# Shaping a minibinder against a DUF1893 protein

The target is a DUF1893 domain-containing protein from Xylanibacter rodentium: MINRLTEILHGEQCSCVISNSGIIRTFRRRGIADLFITLKNEPKLLCGALVADKVVGKAAAALLILGGADHIYADIISTPALAMLREHGITVEFETETDHILNRTGTGWCPMEQLCHNEHQPETIKDKLEQFLRGRNGSCSISTTKT

The starting design is a 71-residue minibinder: PLSEEEEEEIEFLFDIFEYAYDKYIEKGGGNTSELEEIFYEAMEEVEDEEIREQIRNIREFLIEMIKKANQ

In silico complex, binder last:
Amino acid sequence: MINRLTEILHGEQCSCVISNSGIIRTFRRRGIADLFITLKNEPKLLCGALVADKVVGKAAAALLILGGADHIYADIISTPALAMLREHGITVEFETETDHILNRTGTGWCPMEQLCHNEHQPETIKDKLEQFLRGRNGSCSISTTKT
Amino acid sequence: PLSEEEEEEIEFLFDIFEYAYDKYIEKGGGNTSELEEIFYEAMEEVEDEEIREQIRNIREFLIEMIKKANQ
């Protein structure tokens, strides 16, 4: 099954392929937006899932762990991401392992890899991503009026 | 659960963060004033004050991240 997902990953215009319970879903957004949204909106899609992804850094690994993914293939995976996934009992296959995920031009760190550089726990990384988006989260605080 | 509008906003915020950082690196780094132009342009395209606050928040995260990386 993971080999089939890898063929879809490479044969289609997608960055991530998730298989669970007989359903295969493809995702096209760059970075971690699709994983973050899936964890929020459809967490059961990730629970026990097989996932093929083009680039897996520490942030993606954290979201996959919290979603309960079972088996990951990555074209490119960073060393910290690989270690984190394996420490949580997730089967990982990959084409290339790198010290850290590079940005698009190869001139420096991927921004998400840099943002999560000093975080070591999946929950702490998820909390940081939520704080990163907080301006939206803080808007709903006022209960207030009766009119 | 996130609405479709919230999903689009999240994608937009991640995209701006990544774009601004990549431009900072392409310009050689070391000077955050070039980031201000990117964030001004992003806020000029947005009329919703709540989204502008989110853009300001990711700007603060980016600046803090750059400061720590330069230590």
């Amino acid at each position: 099954m993971i080999n089939r997902l890898t063929e879809i990953l490479h044969g289609e215009q997608c960055s991530c392929v998730i298989s669970n319970s007989g359903i295969i879903r493809t995702f096209r957004r760059r970075g971690i937006a699709d994983l973050f949204i899936t964890l929020k909106n459809e967490p059961k899609l990730l629970c026990g899932a097989l996932v093929a992804d083009k680039v897996v850094g520490k942030a993606a690994a954290a979201l996959l762990i919290l979603g309960g993914a079972d088996h990951i293939y990555a074209d490119i995976i960073s060393t910290p991401a690989l270690a984190m996934l394996r420490e949580h009992g997730i089967t990982v296959e990959f084409e290339t392992e790198t010290d850290h995920i590079l940005n698009r031009t190869g001139t420096g760190w991927c921004p998400m890899e840099q943002l999560c550089h000093n975080e070591h726990q999946p929950e702490t990384i998820k909390d940081k991503l939520e704080q990163f988006l907080r301006g939206r989260n803080g808007s709903c605080s006022i209960s207030t009026t009766k009119t | 659960p996130l609405s479709e509008e919230e999903e689009e906003e999240i994608e937009f915020l991640f995209d701006i963060f990544e774009y601004a950082y990549d431009k900072y690196i392409e310009k050689g780094g070391g000077n955050t004033s070039e980031l201000e132009e990117i964030f001004y342009e992003a806020m000029e395209e947005v009329e919703d004050e709540e989204i502008r606050e989110q853009i300001r928040n990711i700007r603060e995260f980016l600046i803090e991240m750059i400061k720590k990386a330069n230590q």

The site is mostly helical, with hydrophobic target residues such as F36, I37, P111, M112, F132 and L133 lying among polar and charged ones. The binder met it with its N-terminal loop and helices 1 and 3. All structures and binding outcomes here were computed, and none has been measured.

## Helix 1 and the N-terminal loop

The first candidate, Y21→I, replaced a binder tyrosine resting against target P111. Versus the starting design, it was predicted to be a far weaker binder. It could not be placed reliably on the target, so its contacts are unknown. A flat ring may suit the proline better than a short, branched side chain does.

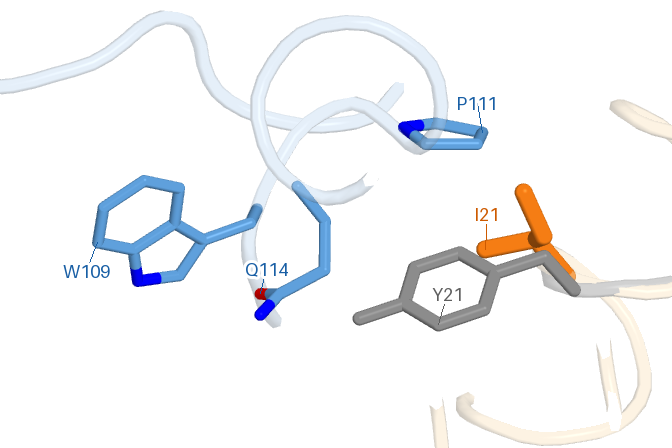
Y21→I laid onto the starting pose near target W109, P111 and Q114, with the old side chain gray, the new one orange and target residues blue. Only one of the repeated predictions is pictured each time, with dashes for its possible hydrogen bonds; the discussion ignores those that don't recur across predictions.

L2→M changed a loop leucine that touched target I37, K40 and N41 and hydrogen-bonded to N41 through its backbone. Predicted binding held. Methionine kept all these contacts, suggesting that either greasy side chain serves. Binder E18 lost its salt bridge to target R30, with little apparent cost.

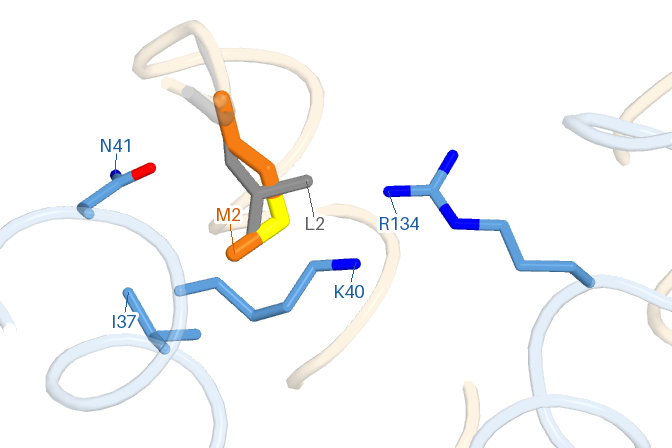
L2→M beside target I37, K40, N41 and R134.

## Helix 3 and the middle of the site

E50→G removed a helix 3 glutamate that grazed target S139. Computed binding came out about equal to the starting design's. Glycine only brushed target S143, so this position probably contributed little either way.

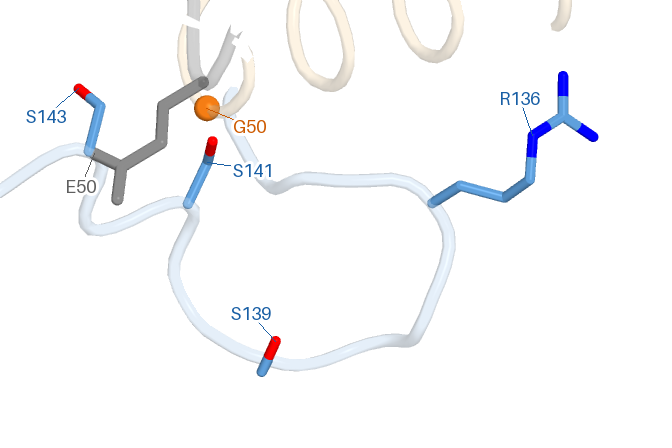
E50→G near target R136, S139, S141 and S143.

On helix 1, I10→V shortened a side chain nestled against target F36 and L133. Predicted binding was essentially unchanged. Valine kept both partners and also met target I37, so a smaller hydrophobic residue seemed sufficient.

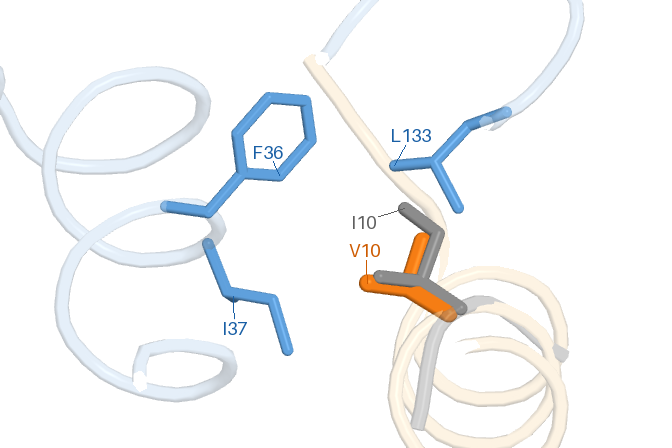
I10→V against target F36, I37 and L133.

Q54→K replaced a helix 3 glutamine lying against target G135. This candidate was predicted to be the stronger binder and became the current lead. Lysine made only a glancing contact with target L133, which does not explain the gain.

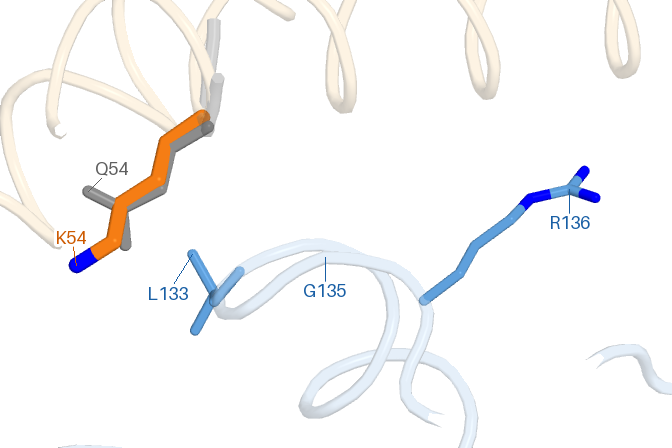
Q54→K near target L133, G135 and R136.

K54→Y then exchanged that lysine, with its light touch on target L133, for an aromatic ring. Predicted binding worsened sharply, and K54 stayed. Tyrosine reached target I142, while binder N57 lost its hydrogen bonds to the backbone of target Q131 and F132. Accommodating the ring may have disturbed this neighbor.

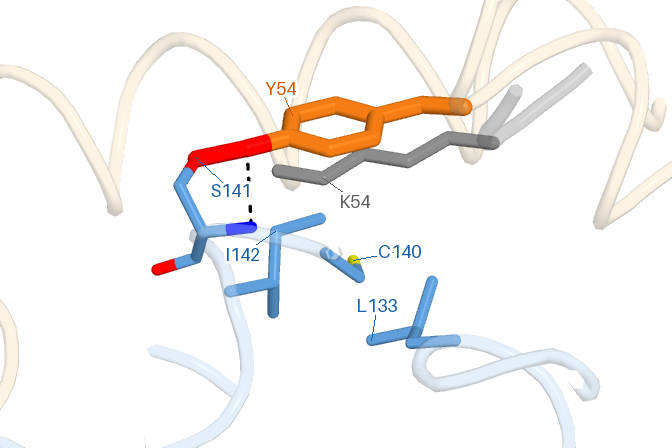
K54→Y among target L133, C140, S141 and I142.

## Around target F132 and P111

P1→S/I58→A changed both the binder's N-terminal proline, which skimmed target N41, and a helix 3 isoleucine touching target F132. Computed binding came out stronger, making this the current lead. Serine brushed target K40 and N41, alanine still touched F132, and binder L13 now reached F132 too. Alanine may have let the helices settle around that ring, but neither mutation was tried alone, so the credit cannot be assigned.

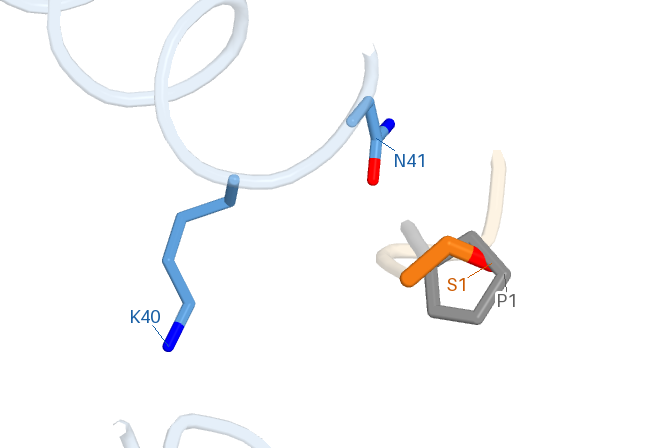
P1→S, one of the paired mutations, beside target K40 and N41.

F17→Y added a hydroxyl to a helix 1 ring surrounded by target P111, M112, L115 and F132. Predicted binding was severely impaired. Tyrosine lost L115 while keeping the rest. This hydrophobic pocket probably fits phenylalanine closely, and burying a hydroxyl without a hydrogen-bond partner is costly.

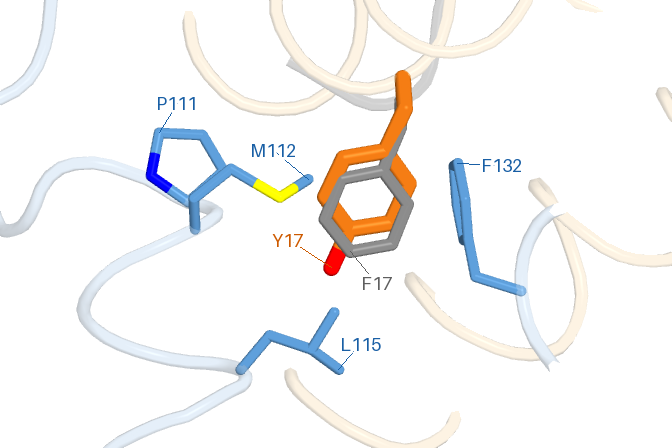
F17→Y among target P111, M112, L115 and F132.

F17→M/Y21→F altered that same pocket residue along with the tyrosine on target P111. Versus the current lead, this was predicted to be a much weaker binder. M17 retained only target M112 and F132, F21 touched P111 and Q114, and binder N57 lost its hydrogen bonds to the target backbone. Methionine may have underfilled the pocket, although the missing hydroxyl at position 21 could also matter.

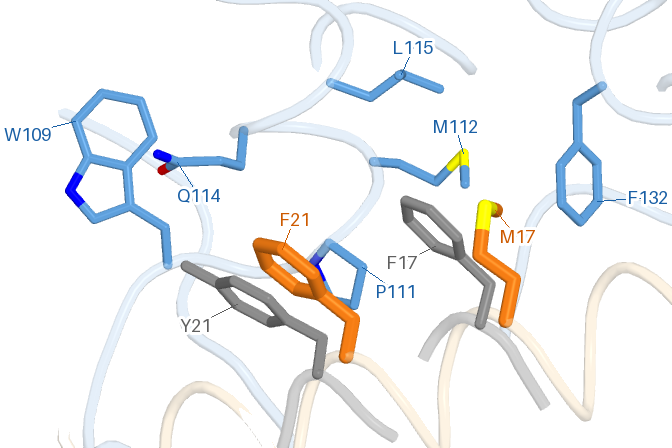
F17→M/Y21→F beside target W109, P111, M112, Q114, L115 and F132.

## Helix 3 near target R136 and Q131

R56→L replaced a binder arginine with no lasting target contact. Predicted binding stayed level, so the mutation was not kept. Leucine leaned on target R136, while binder D15 lost a salt bridge to target R29. These changes may have offset each other, or both may have been minor.

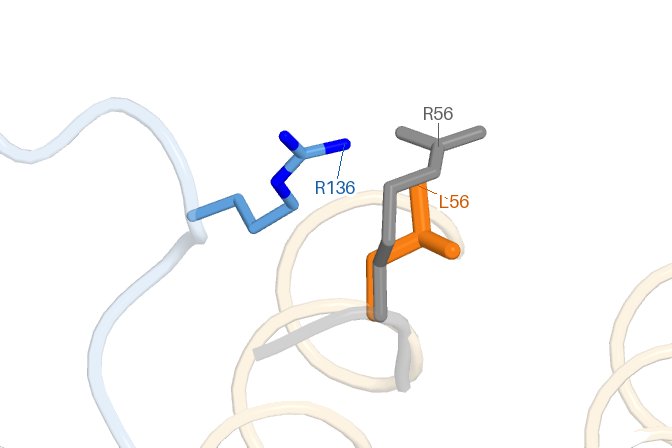
R56→L next to target R136.

E60→D shortened a binder glutamate that just reached target R136. Computed binding came out about equal to the current lead's. Aspartate formed a salt bridge with R136, but such pairs often add little at an interface's edge, where water competes for the charges.

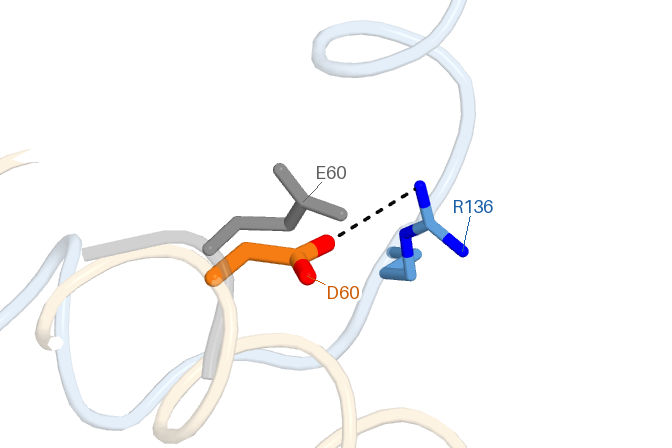
E60→D next to target R136.

F61→M replaced a binder ring set against target Q131 and F132. Predicted binding improved, and this candidate became the current lead. Methionine kept both partners, and contacts shifted elsewhere. Binder L2 gained target F36 and L133 but stopped packing against N41, binder E6 formed a salt bridge with target R134, and binder L13 and F14 lost L133. The flexible side chain may have allowed the whole binder to seat better.

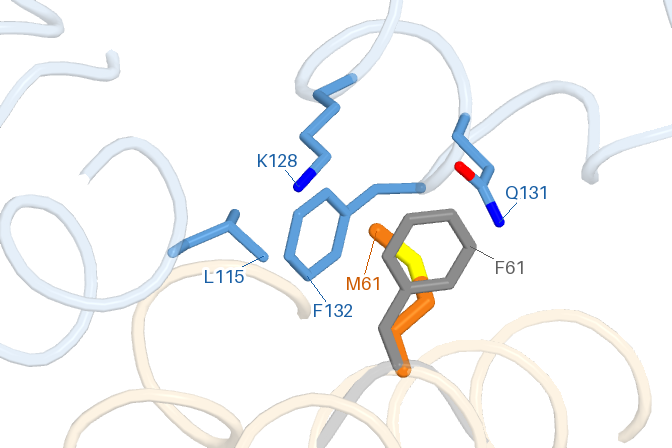
F61→M among target L115, K128, Q131 and F132.

## Inner and outer faces of the helices

Y19→E put a charge at a helix 1 position with no persistent target contact. The candidate was predicted to be an equally good binder. Glutamate also stayed clear of the target, which probably explains the tolerance.

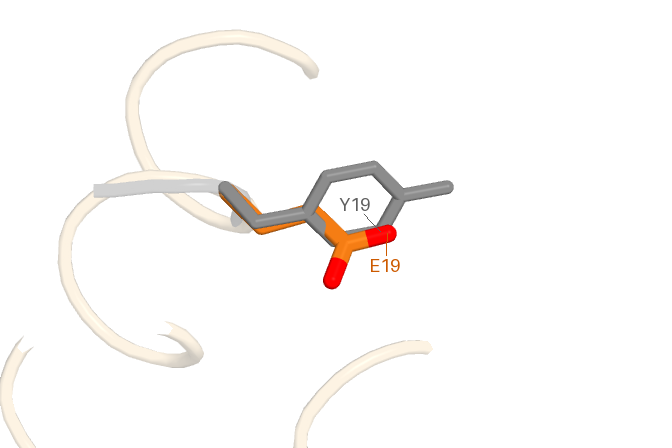
Y19→E, with no target residue close enough to draw.

I10→Q introduced a polar group where isoleucine now touched target F36, I37, F132 and L133. Predicted binding worsened. Glutamine kept F36 and L133 and hydrogen-bonded to the backbone of target L129, but lost I37 and F132. Binder L2 also lost I37. Since valine had been tolerated earlier, hydrophobic character seems to matter more here than exact size.

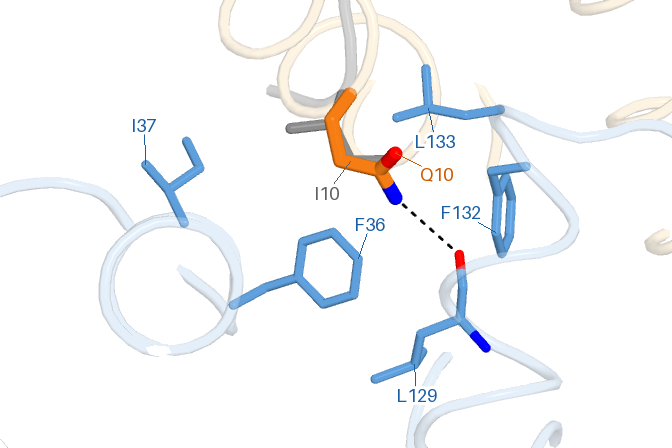
I10→Q among target F36, I37, L129, F132 and L133.

E53→S removed a helix 3 charge that had no consistent partner on the target. Computed binding came out about the same. Serine found no partner either, as would be expected for a position outside the interface.

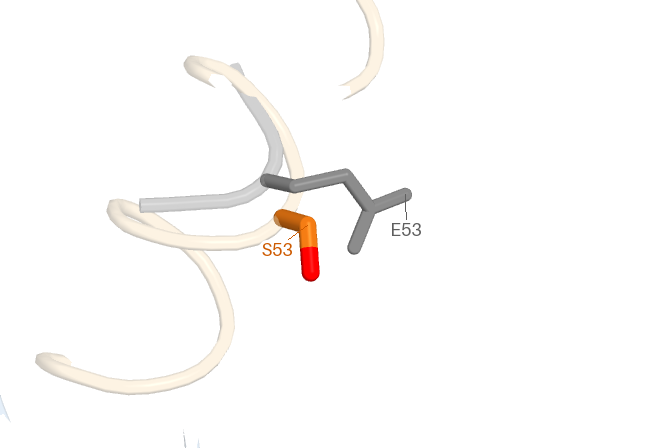
E53→S, with no target residue close enough to draw.

L13→R placed a long, charged side chain where binder leucine met target F132. Predicted binding was heavily impaired. Arginine touched target F132 and L133 and hydrogen-bonded to their backbone, but the binder shifted position. Binder L2 lost target F36 and L133, and the salt bridge from binder E6 to target R134 broke. The new hydrogen bonds probably could not repay the cost of forcing a charge into this greasy patch.

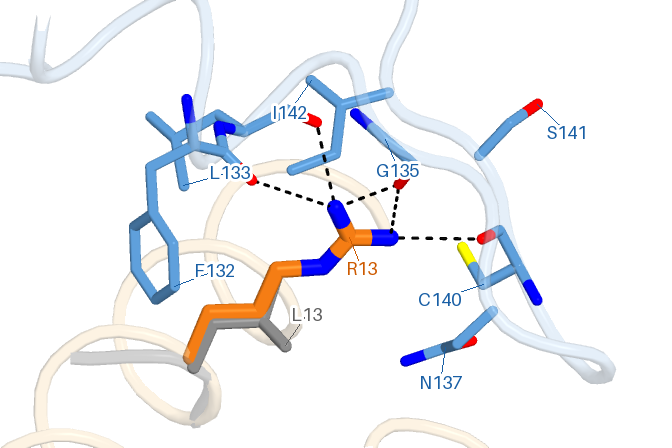
L13→R near target F132, L133, G135, N137, C140, S141 and I142.

## The assembled interface

The best design carried P1→S/Q54→K/I58→A/F61→M and was predicted to bind far better than the starting design, with a confidently modelled interface.

Its sequence: SLSEEEEEEIEFLFDIFEYAYDKYIEKGGGNTSELEEIFYEAMEEVEDEEIREKIRNAREMLIEMIKKANQ

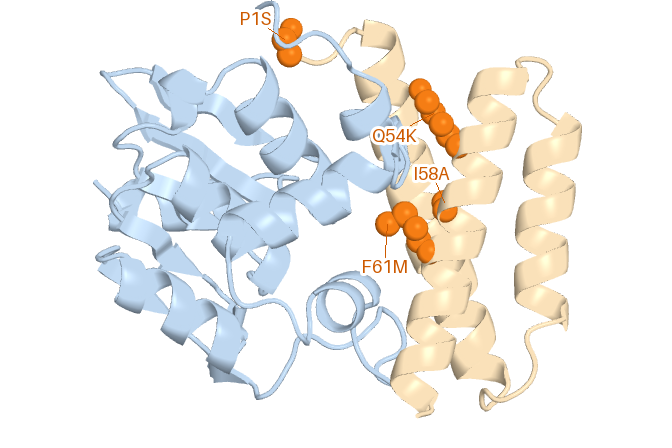
The final complex, with the target pale blue, the binder pale orange and the side chains that differ from the start as orange spheres.

The predictions favor a hydrophobic stripe along binder helix 1. Position 10 suits isoleucine or valine against target F36, I37 and L133, while L13 and F17 meet target F132. F14, never mutated, spans target I32, A33, F36, M112, L129 and F132. Y21 is best left on target P111, and position 2 accepts leucine or methionine.

On helix 3, the predictions favor lysine at 54 and methionine at 61, with alanine at 58 supported only alongside serine at 1. Binder N57's hydrogen bonding to the target backbone looks worth preserving, since it vanished in candidates with large predicted losses. Changes at binder positions 19, 50, 53, 56 and 60 made little computed difference.

The changes to avoid are polar groups at 10, 13 or 17, isoleucine at 21, tyrosine at 54, and the pairing of M17 with F21. In these models, a well-fitted hydrophobic surface around target F132 mattered more than an added hydrogen bond or salt bridge.